Student: What is the starting design, and how does it sit on its target?

Tutor: It is a 63-residue minibinder against a ROK family protein from Bacillales, possibly just one domain of it.

Target: MHIAIDFGGTDIQIGLVQNGTVISKMRLPALSHGGLLRRLSDVIGSIYQLLSHSKSSISECTGIGLAAPGVVDPTSRTLLSINDKYSDAVGFPFEQWFEGVFELPCILENDARAALIGEAAYGVARDETDAVLIGVSRLLEMKQDKKTFTKLKGECKDI

Starting binder: MIDKDVVREFLEATKDIKKAYRGIVIYYKYQLEKENGKEYPPLSEEEKKKLYEIMKELAKELQ

Modelled complex:
């Protein structure tokens, strides 16, 4: 099961994605009185609230997918540009931060690219807001498949 | 400059002092690097100890 987060301009959407399906989701306002750190705190609280409502636990989660507006630098894995509401997030290490807090694999992607990936993987006619959440979950699957292949190769040594 | 109220919120949200600590340490380093426009080393052992003591006091209030 993946945690998926869409950092939107008006709302942040947080969902649990399993097998390409959004099984539960919630939203919170993107605005925060305390800047980026308080916004991250609100997101953490919402993750645990969502898990509780779904009668799940963080131990059932295998990765965290993040979507945000703006361009993702492929080298630094950070946002290069964003709207004014997230100006304090330029250069913030979103992947490292969520990986550090939760000890889970994390991937950051542009929201429009994530939506396209979600639509391509499971088609159209779902809730349009689900496409982004499904998209980052799909990206996590692709990243995890690569790590699994590398791990198997290393364990077999020269096979 | 770590805000105690934000630290308290992280502790409440995670219910896990280790998770909160890791998140705050990573964020604080990022904030210093952004403010000064250069790469910073990890927090010193003294700085980590001060932060951990603050978090221990706040965690007692949440129990």

The binder's first helix lies along the target's Leu37 to Ile44, while its second covers the target's Trp97 and the loops around Phe92 and Glu103. All structures and all verdicts on binding here are computed, not measured.

Student: What do Glu9→Ile, Lys19→Glu and Arg22→Leu do? The binder's Glu9 and Arg22 form salt bridges with the target's Arg38 and Glu103, and Lys19 rests on its Val101 and Phe102.

Tutor: This variant comes out far behind the start, with no reliable pose predicted. Removing both salt bridges while adding an acid near the target's Glu103 may be too much at once.

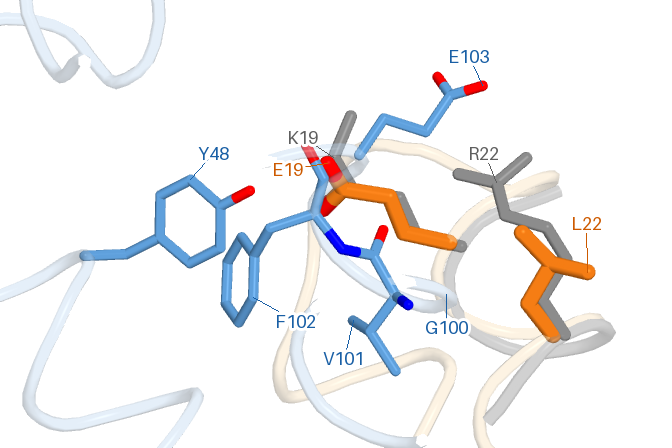
Arg22→Leu and Lys19→Glu overlaid on the earlier pose near Val101, Phe102 and Glu103, with old side chains gray, new ones orange and target residues blue. Dashes in these pictures mark polar contacts in a single prediction; only those that persist from model to model count as bonds in the text.

Student: And Tyr30→Trp with Pro41→Val? Tyr30 covers the target's Gly91, Phe92 and Pro93 and hydrogen-bonds to its Asp88 and Val90 backbone. Pro41 has no steady partner.

Tutor: The pair is predicted to strengthen binding and becomes the best design so far. Trp30 covers the same residues but bonds to Gly91's backbone, while Val41 stays clear. The broader ring probably suits this loop, though neither mutation is isolated.

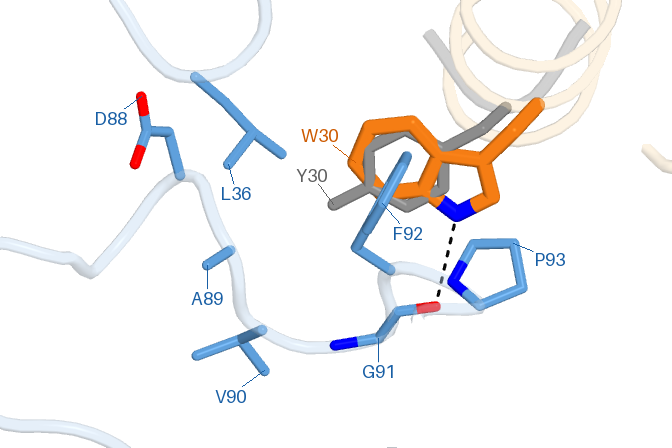
Tyr30→Trp beside the target's Gly91, Phe92 and Pro93.

Student: What about Asp5→Gln and Ala13→Ile? Asp5 grazes the target's Arg38, and Ala13 its Ser41, Ile44, Gly45 and Tyr48.

Tutor: They are inferior by the score. Gln5 makes no lasting contact. Ile13 presses on the target's Ile44 and Gly45, but the binder's Glu9, Thr14 and Ile26 lose packing, suggesting that the extra bulk props the surfaces apart.

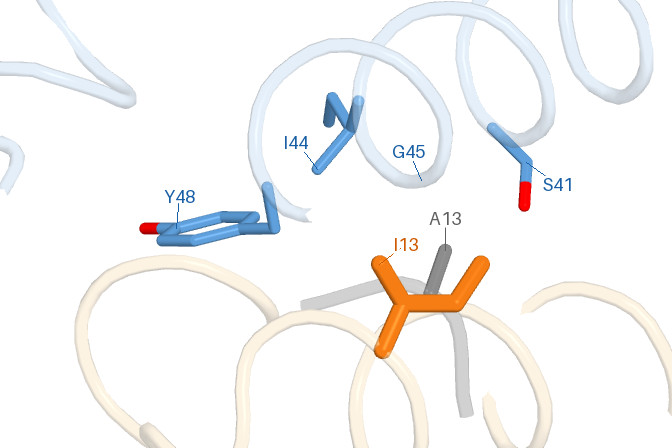
Ala13→Ile facing the target's Ser41, Ile44 and Gly45.

Student: Suppose we take Asp5→Ala with Arg22→Met? Besides pairing with the target's Glu103, Arg22 hydrogen-bonds to its Gly100 and Val101 backbone.

Tutor: The prediction is about level, so the best design so far stands. Ala5 has no steady contact, and Met22 only brushes Gly100 and Val101. Arginine's polar bonds are apparently dispensable in this setting.

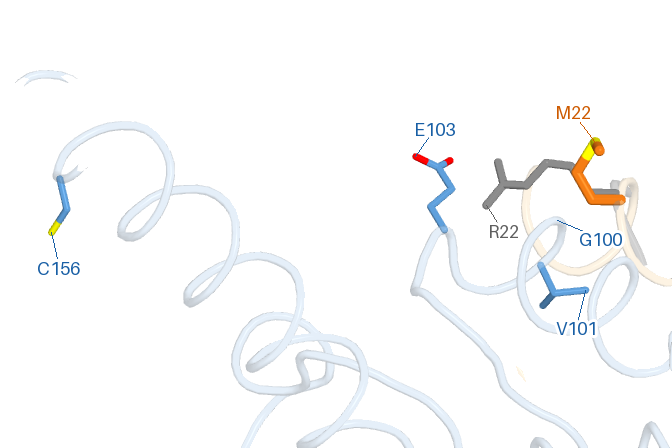
Arg22→Met near the target's Gly100, Val101 and Glu103.

Student: How do Arg22→Tyr, Tyr28→His and Trp30→Tyr fare? Arg22 holds the target's Glu103 region, Tyr28 touches its Leu37, and Trp30 covers its Phe92 loop.

Tutor: They are predicted to be very harmful, and no dependable pose emerges. Three contacts along the second helix change together, so the blame cannot be divided.

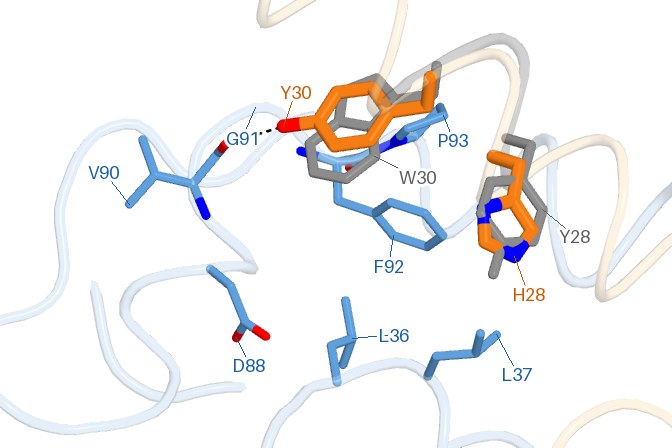
Trp30→Tyr and Tyr28→His near the target's Leu37, Gly91 and Phe92.

Student: And Val6→Glu with Phe10→Leu? Val6 lies against the target's Leu37 and Arg38, and Phe10 against its Leu37, Leu40, Ser41, Ile44 and Trp97.

Tutor: This variant comes out far ahead in the prediction and is now the best design so far. Glu6 keeps Leu37. Leu10 touches Ser41 and Trp97, with a backbone hydrogen bond to Ser41, and the binder's Trp30 gains the target's Leu36. Perhaps the smaller leucine seats the helix better, or the acid suits nearby Arg38.

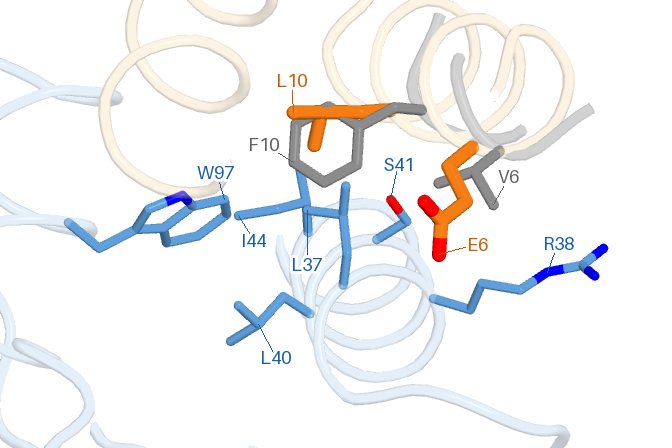
Phe10→Leu and Val6→Glu against the target's Leu37, Arg38, Ser41 and Trp97.

Student: What happens with Ala13→Leu and Tyr28→Ile? Ala13 now nestles against the target's Ser41 and Ile44, and Tyr28 against its Leu37.

Tutor: Predicted binding weakens sharply. Leu13 keeps both partners, but Ile28 loses Leu37, and the binder's Leu10 lets go of Ser41. Crowding at position 13 would fit the isoleucine result, though the lost tyrosine may also matter.

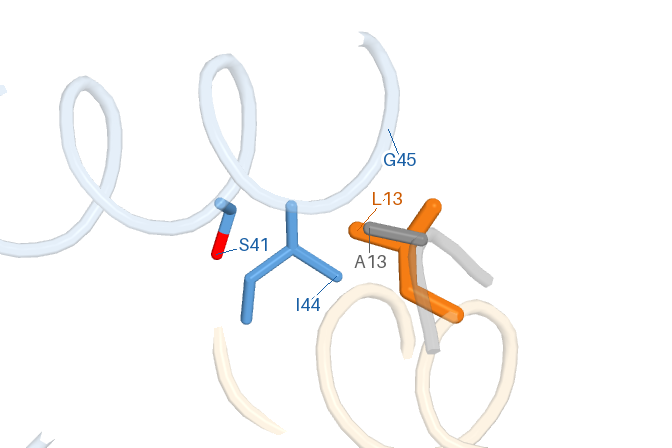
Ala13→Leu beside the target's Ser41, Ile44 and Gly45.

Student: Consider Lys19→Phe, Tyr21→Trp and Arg22→Thr. Lys19 leans on the target's Val101 and Phe102, Arg22 bridges to its Glu103, and Tyr21 has no regular partner.

Tutor: The variant is far inferior by the score. Phe19 trades Phe102 for Glu103, Trp21 stays clear, and Thr22 reaches only Gly100. The binder's Lys18 picks up a salt bridge with Glu103, which evidently cannot compensate.

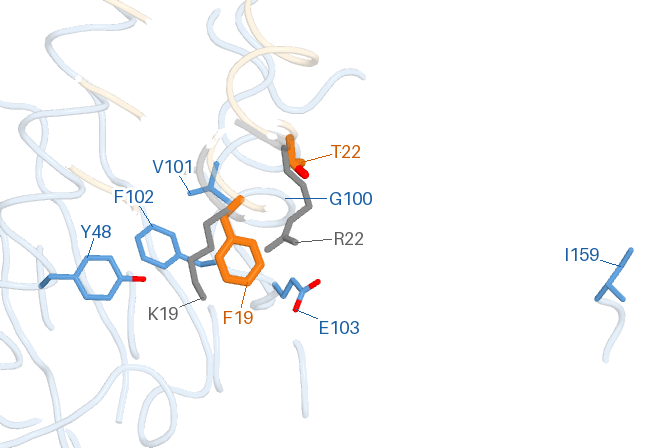
Arg22→Thr and Lys19→Phe near the target's Gly100, Val101 and Glu103.

Student: And Tyr21→Val with Arg22→Ile, changing that same free tyrosine and bridging arginine?

Tutor: This falls behind in the prediction. Val21 stays clear, and Ile22 retains only the target's Gly100. Since methionine is tolerated at 22, lost polar bonds seem an incomplete explanation. Two adjacent β-branched residues may also strain the helix.

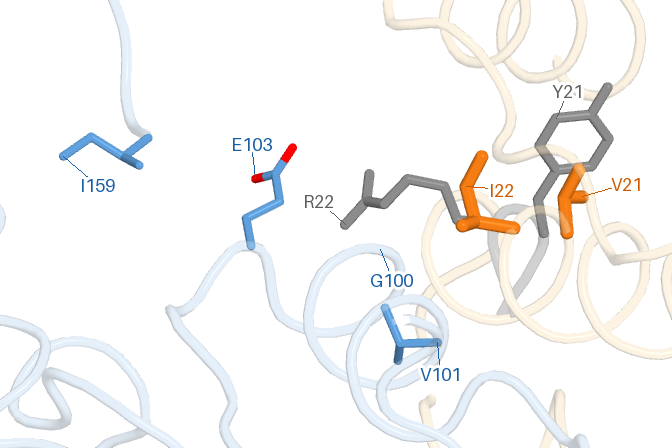
Arg22→Ile and Tyr21→Val with the target's Gly100, Val101 and Glu103.

Student: What of Glu9→Tyr, Trp30→Tyr and Glu45→Gln? Glu9 pairs with the target's Arg38, Trp30 spans its Leu36 and Phe92 loop, and Glu45 is off the interface.

Tutor: Together they are predicted to be harmful. Tyr9 touches Arg38 without a salt bridge, and Gln45 stays away. Tyr30 moves its hydrogen bond from Gly91 to Val90 and no longer reaches Leu36. Either the lost charge or the smaller ring could be responsible.

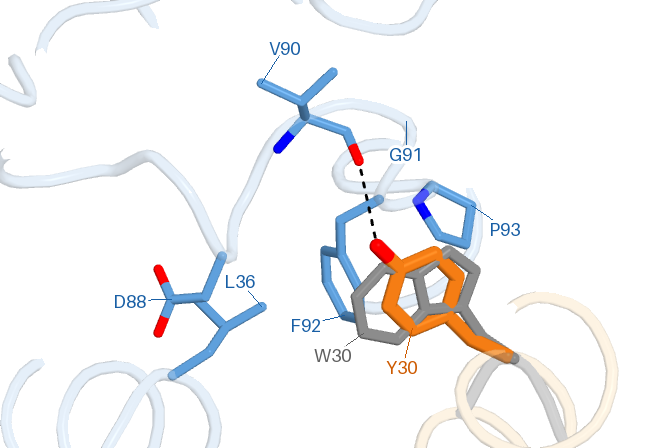
Trp30→Tyr among the target's Leu36, Val90, Gly91 and Phe92.

Student: How about Glu6→Lys and Leu10→Tyr? Glu6 rests on the target's Leu37, and Leu10 on its Ser41 and Trp97.

Tutor: They come out far behind in the prediction. Lys6 merely skims Gly34 and Leu37, while Tyr10 meets Leu37, Ile44 and Trp97 but loses Ser41. A positive charge near Arg38 and a bulky ring at 10 are both plausible causes.

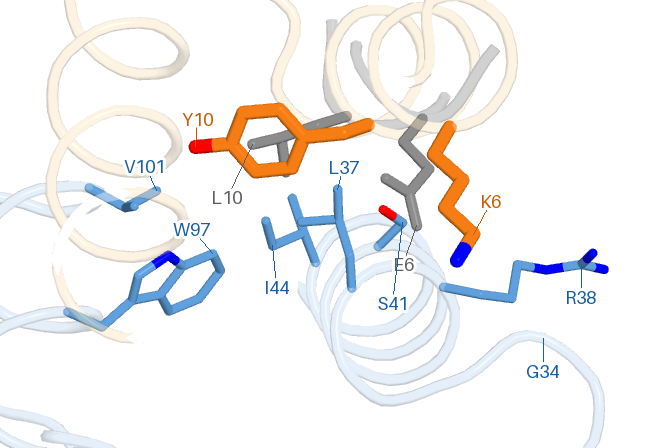
Leu10→Tyr and Glu6→Lys near the target's Leu37, Arg38, Ser41 and Trp97.

Student: And Glu9→Leu with Tyr27→Thr? Glu9 has its bridge to the target's Arg38, and Tyr27 fits against its Leu36, Leu37 and Phe92.

Tutor: The pair is predicted to weaken binding greatly. Leu9 touches Arg38 but cannot pair with its charge. Thr27 hydrogen-bonds to the target's Trp97 yet abandons all three hydrophobic partners, probably a poor exchange.

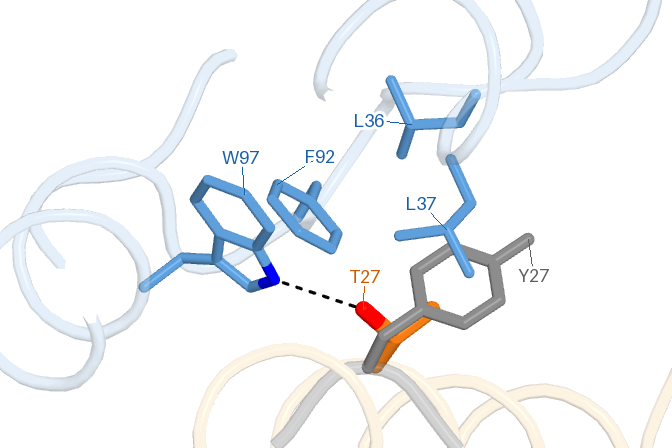
Tyr27→Thr beside the target's Leu36, Leu37, Phe92 and Trp97.

Student: What about Leu10→Ile and Thr14→Val? Leu10 sits on the target's Ser41 and Trp97, while Thr14 just grazes its Ile44, Tyr48 and Val101.

Tutor: The score rates this inferior. Ile10 adds Leu37 but lacks the hydrogen bond to Ser41, and Val14 settles on Ile44 and Val101. The binder's Lys19 and Arg22 lose contacts with Val101, so the added packing may displace them.

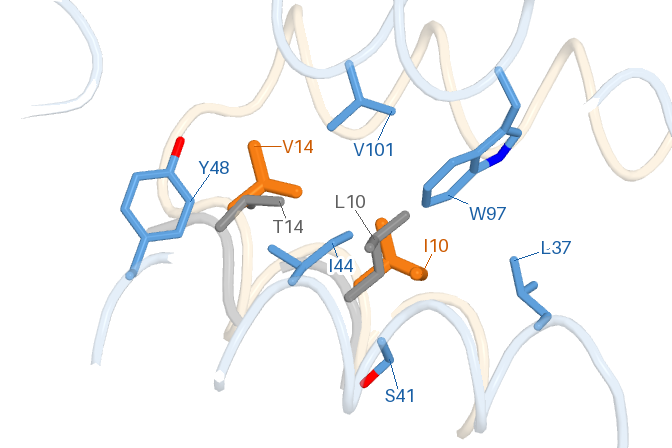
Leu10→Ile and Thr14→Val facing the target's Ser41, Ile44, Trp97 and Val101.

Student: Take Asp3→Thr, Lys18→Glu and Leu58→Ile. None of these residues steadily touches the target.

Tutor: The trio is predicted to be helpful and becomes the best design so far. The new residues make no steady contact either, but the binder's Ile2 gains the target's Leu37 and Tyr27 gains its Leu40, while Leu10's hydrogen bond disappears. Any benefit is presumably indirect.

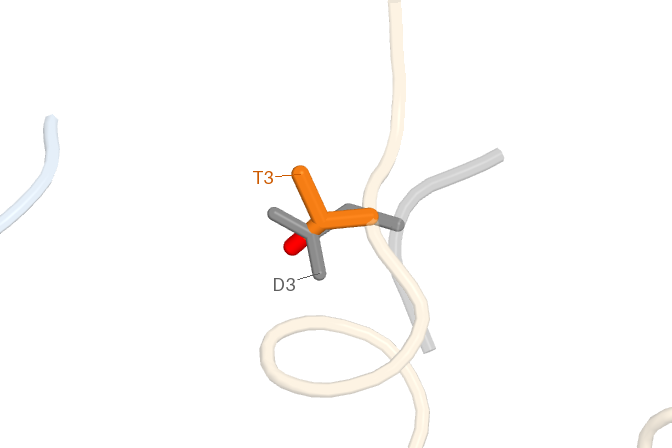
Asp3→Thr, with no target residue close enough to draw.

Student: And Val7→Met, Ile24→Val and Glu35→Ala? Only Ile24 touches the target, lightly, at Leu37.

Tutor: This lands far behind in the prediction. None of the replacements holds a contact, the pose shifts, and the binder's Ile2, Tyr27 and Trp30 lose the target's Leu37, Leu40 and Leu36, respectively. Packing between the binder's own helices may have changed.

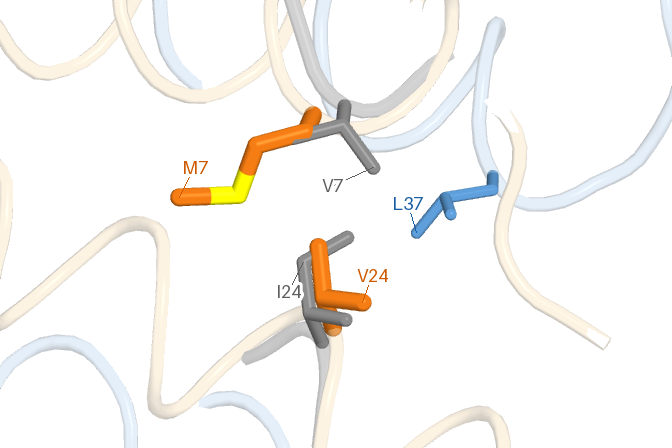
Val7→Met and Ile24→Val near the target's Leu37.

Student: What do Lys15→Gly and Glu47→Gln do? Neither old residue has a steady target partner.

Tutor: They are predicted to be harmless but bring no gain, so they are not kept. Both sites stay off the interface, and loops such as the one holding position 15 often accept glycine.

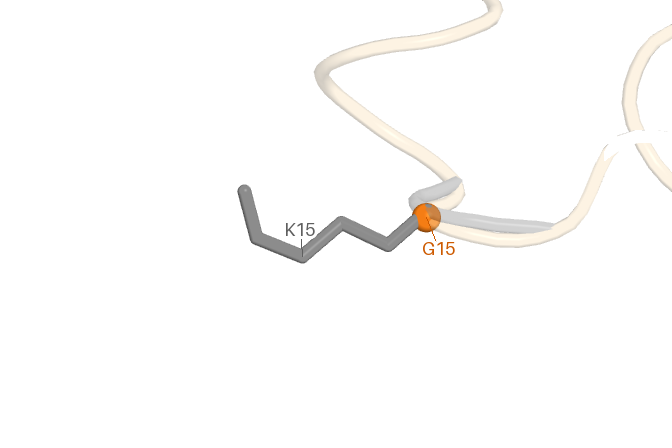
Lys15→Gly, with no target residue within drawing range.

Student: And Glu35→Ala, Glu53→Asp and Lys56→Leu, also away from the interface?

Tutor: They are inferior by the score. None of the new residues engages the target, and the contacts do not explain the drop.

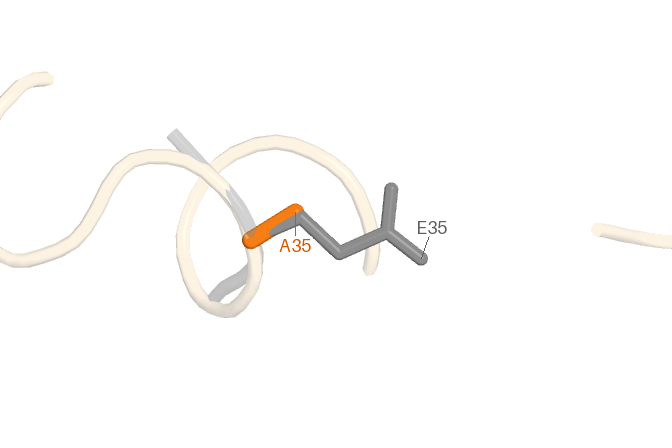
Glu35→Ala, with no target residue near enough to show.

Student: What about Thr14→Asp, Arg22→Ala and Tyr27→Phe? Thr14 touches the target's Ile44, Arg22 its Gly100, Val101 and Glu103, and Tyr27 its Leu36, Leu37, Leu40 and Phe92.

Tutor: They are predicted to be severely harmful, leaving no trustworthy pose. A charge against hydrophobic Ile44 could be costly, as could truncating Arg22 or removing Tyr27's hydroxyl.

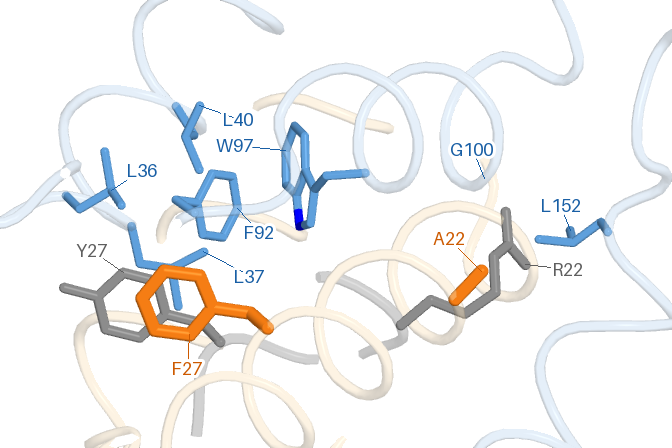
Tyr27→Phe and Arg22→Ala with the target's Leu37, Phe92, Trp97 and Gly100.

Student: Which design is best overall?

Tutor: The one carrying Asp3→Thr, Val6→Glu, Phe10→Leu, Lys18→Glu, Tyr30→Trp, Pro41→Val and Leu58→Ile. It comes out far ahead of the start, with a confidently predicted interface.

Final binder: MITKDEVRELLEATKDIEKAYRGIVIYYKWQLEKENGKEYVPLSEEEKKKLYEIMKEIAKELQ

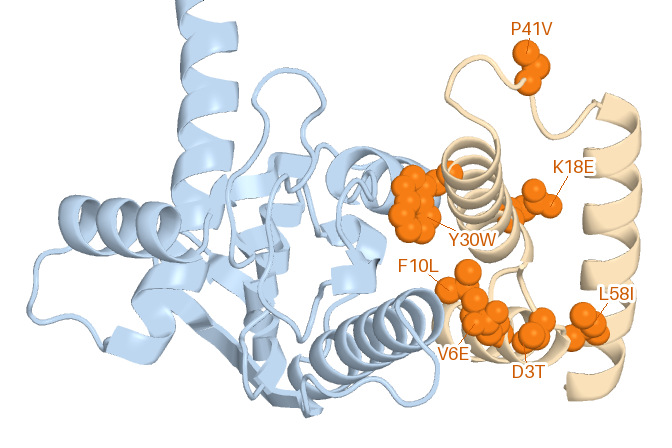
The final complex, with the target pale blue, the binder pale orange and side chains that differ from the start as orange spheres.

Student: So what does this target want from a binder?

Tutor: Every variant combines mutations, so single preferences are inferences. On the binder's second helix, the predictions favor Tyr27 against the target's Leu36, Leu37, Leu40 and Phe92, and Trp30 over its Gly91 to Pro93 loop. Gly23 and Ile26 meet the target's Trp97, though neither is varied. Lys19 rests on its Val101 and Phe102, and position 22 seems to suit a long, flexible side chain, arginine or methionine.

On the first helix, they favor Glu6 and Glu9 near the target's Arg38, leucine at 10 against its Ser41 and Trp97, and small Ala13 and Thr14 beside its Ile44. They argue against bulk at 13, aromatic rings at 10, a positive charge at 6, losing the acid at 9, shrinking 27, and assuming that residues away from the interface can be changed freely.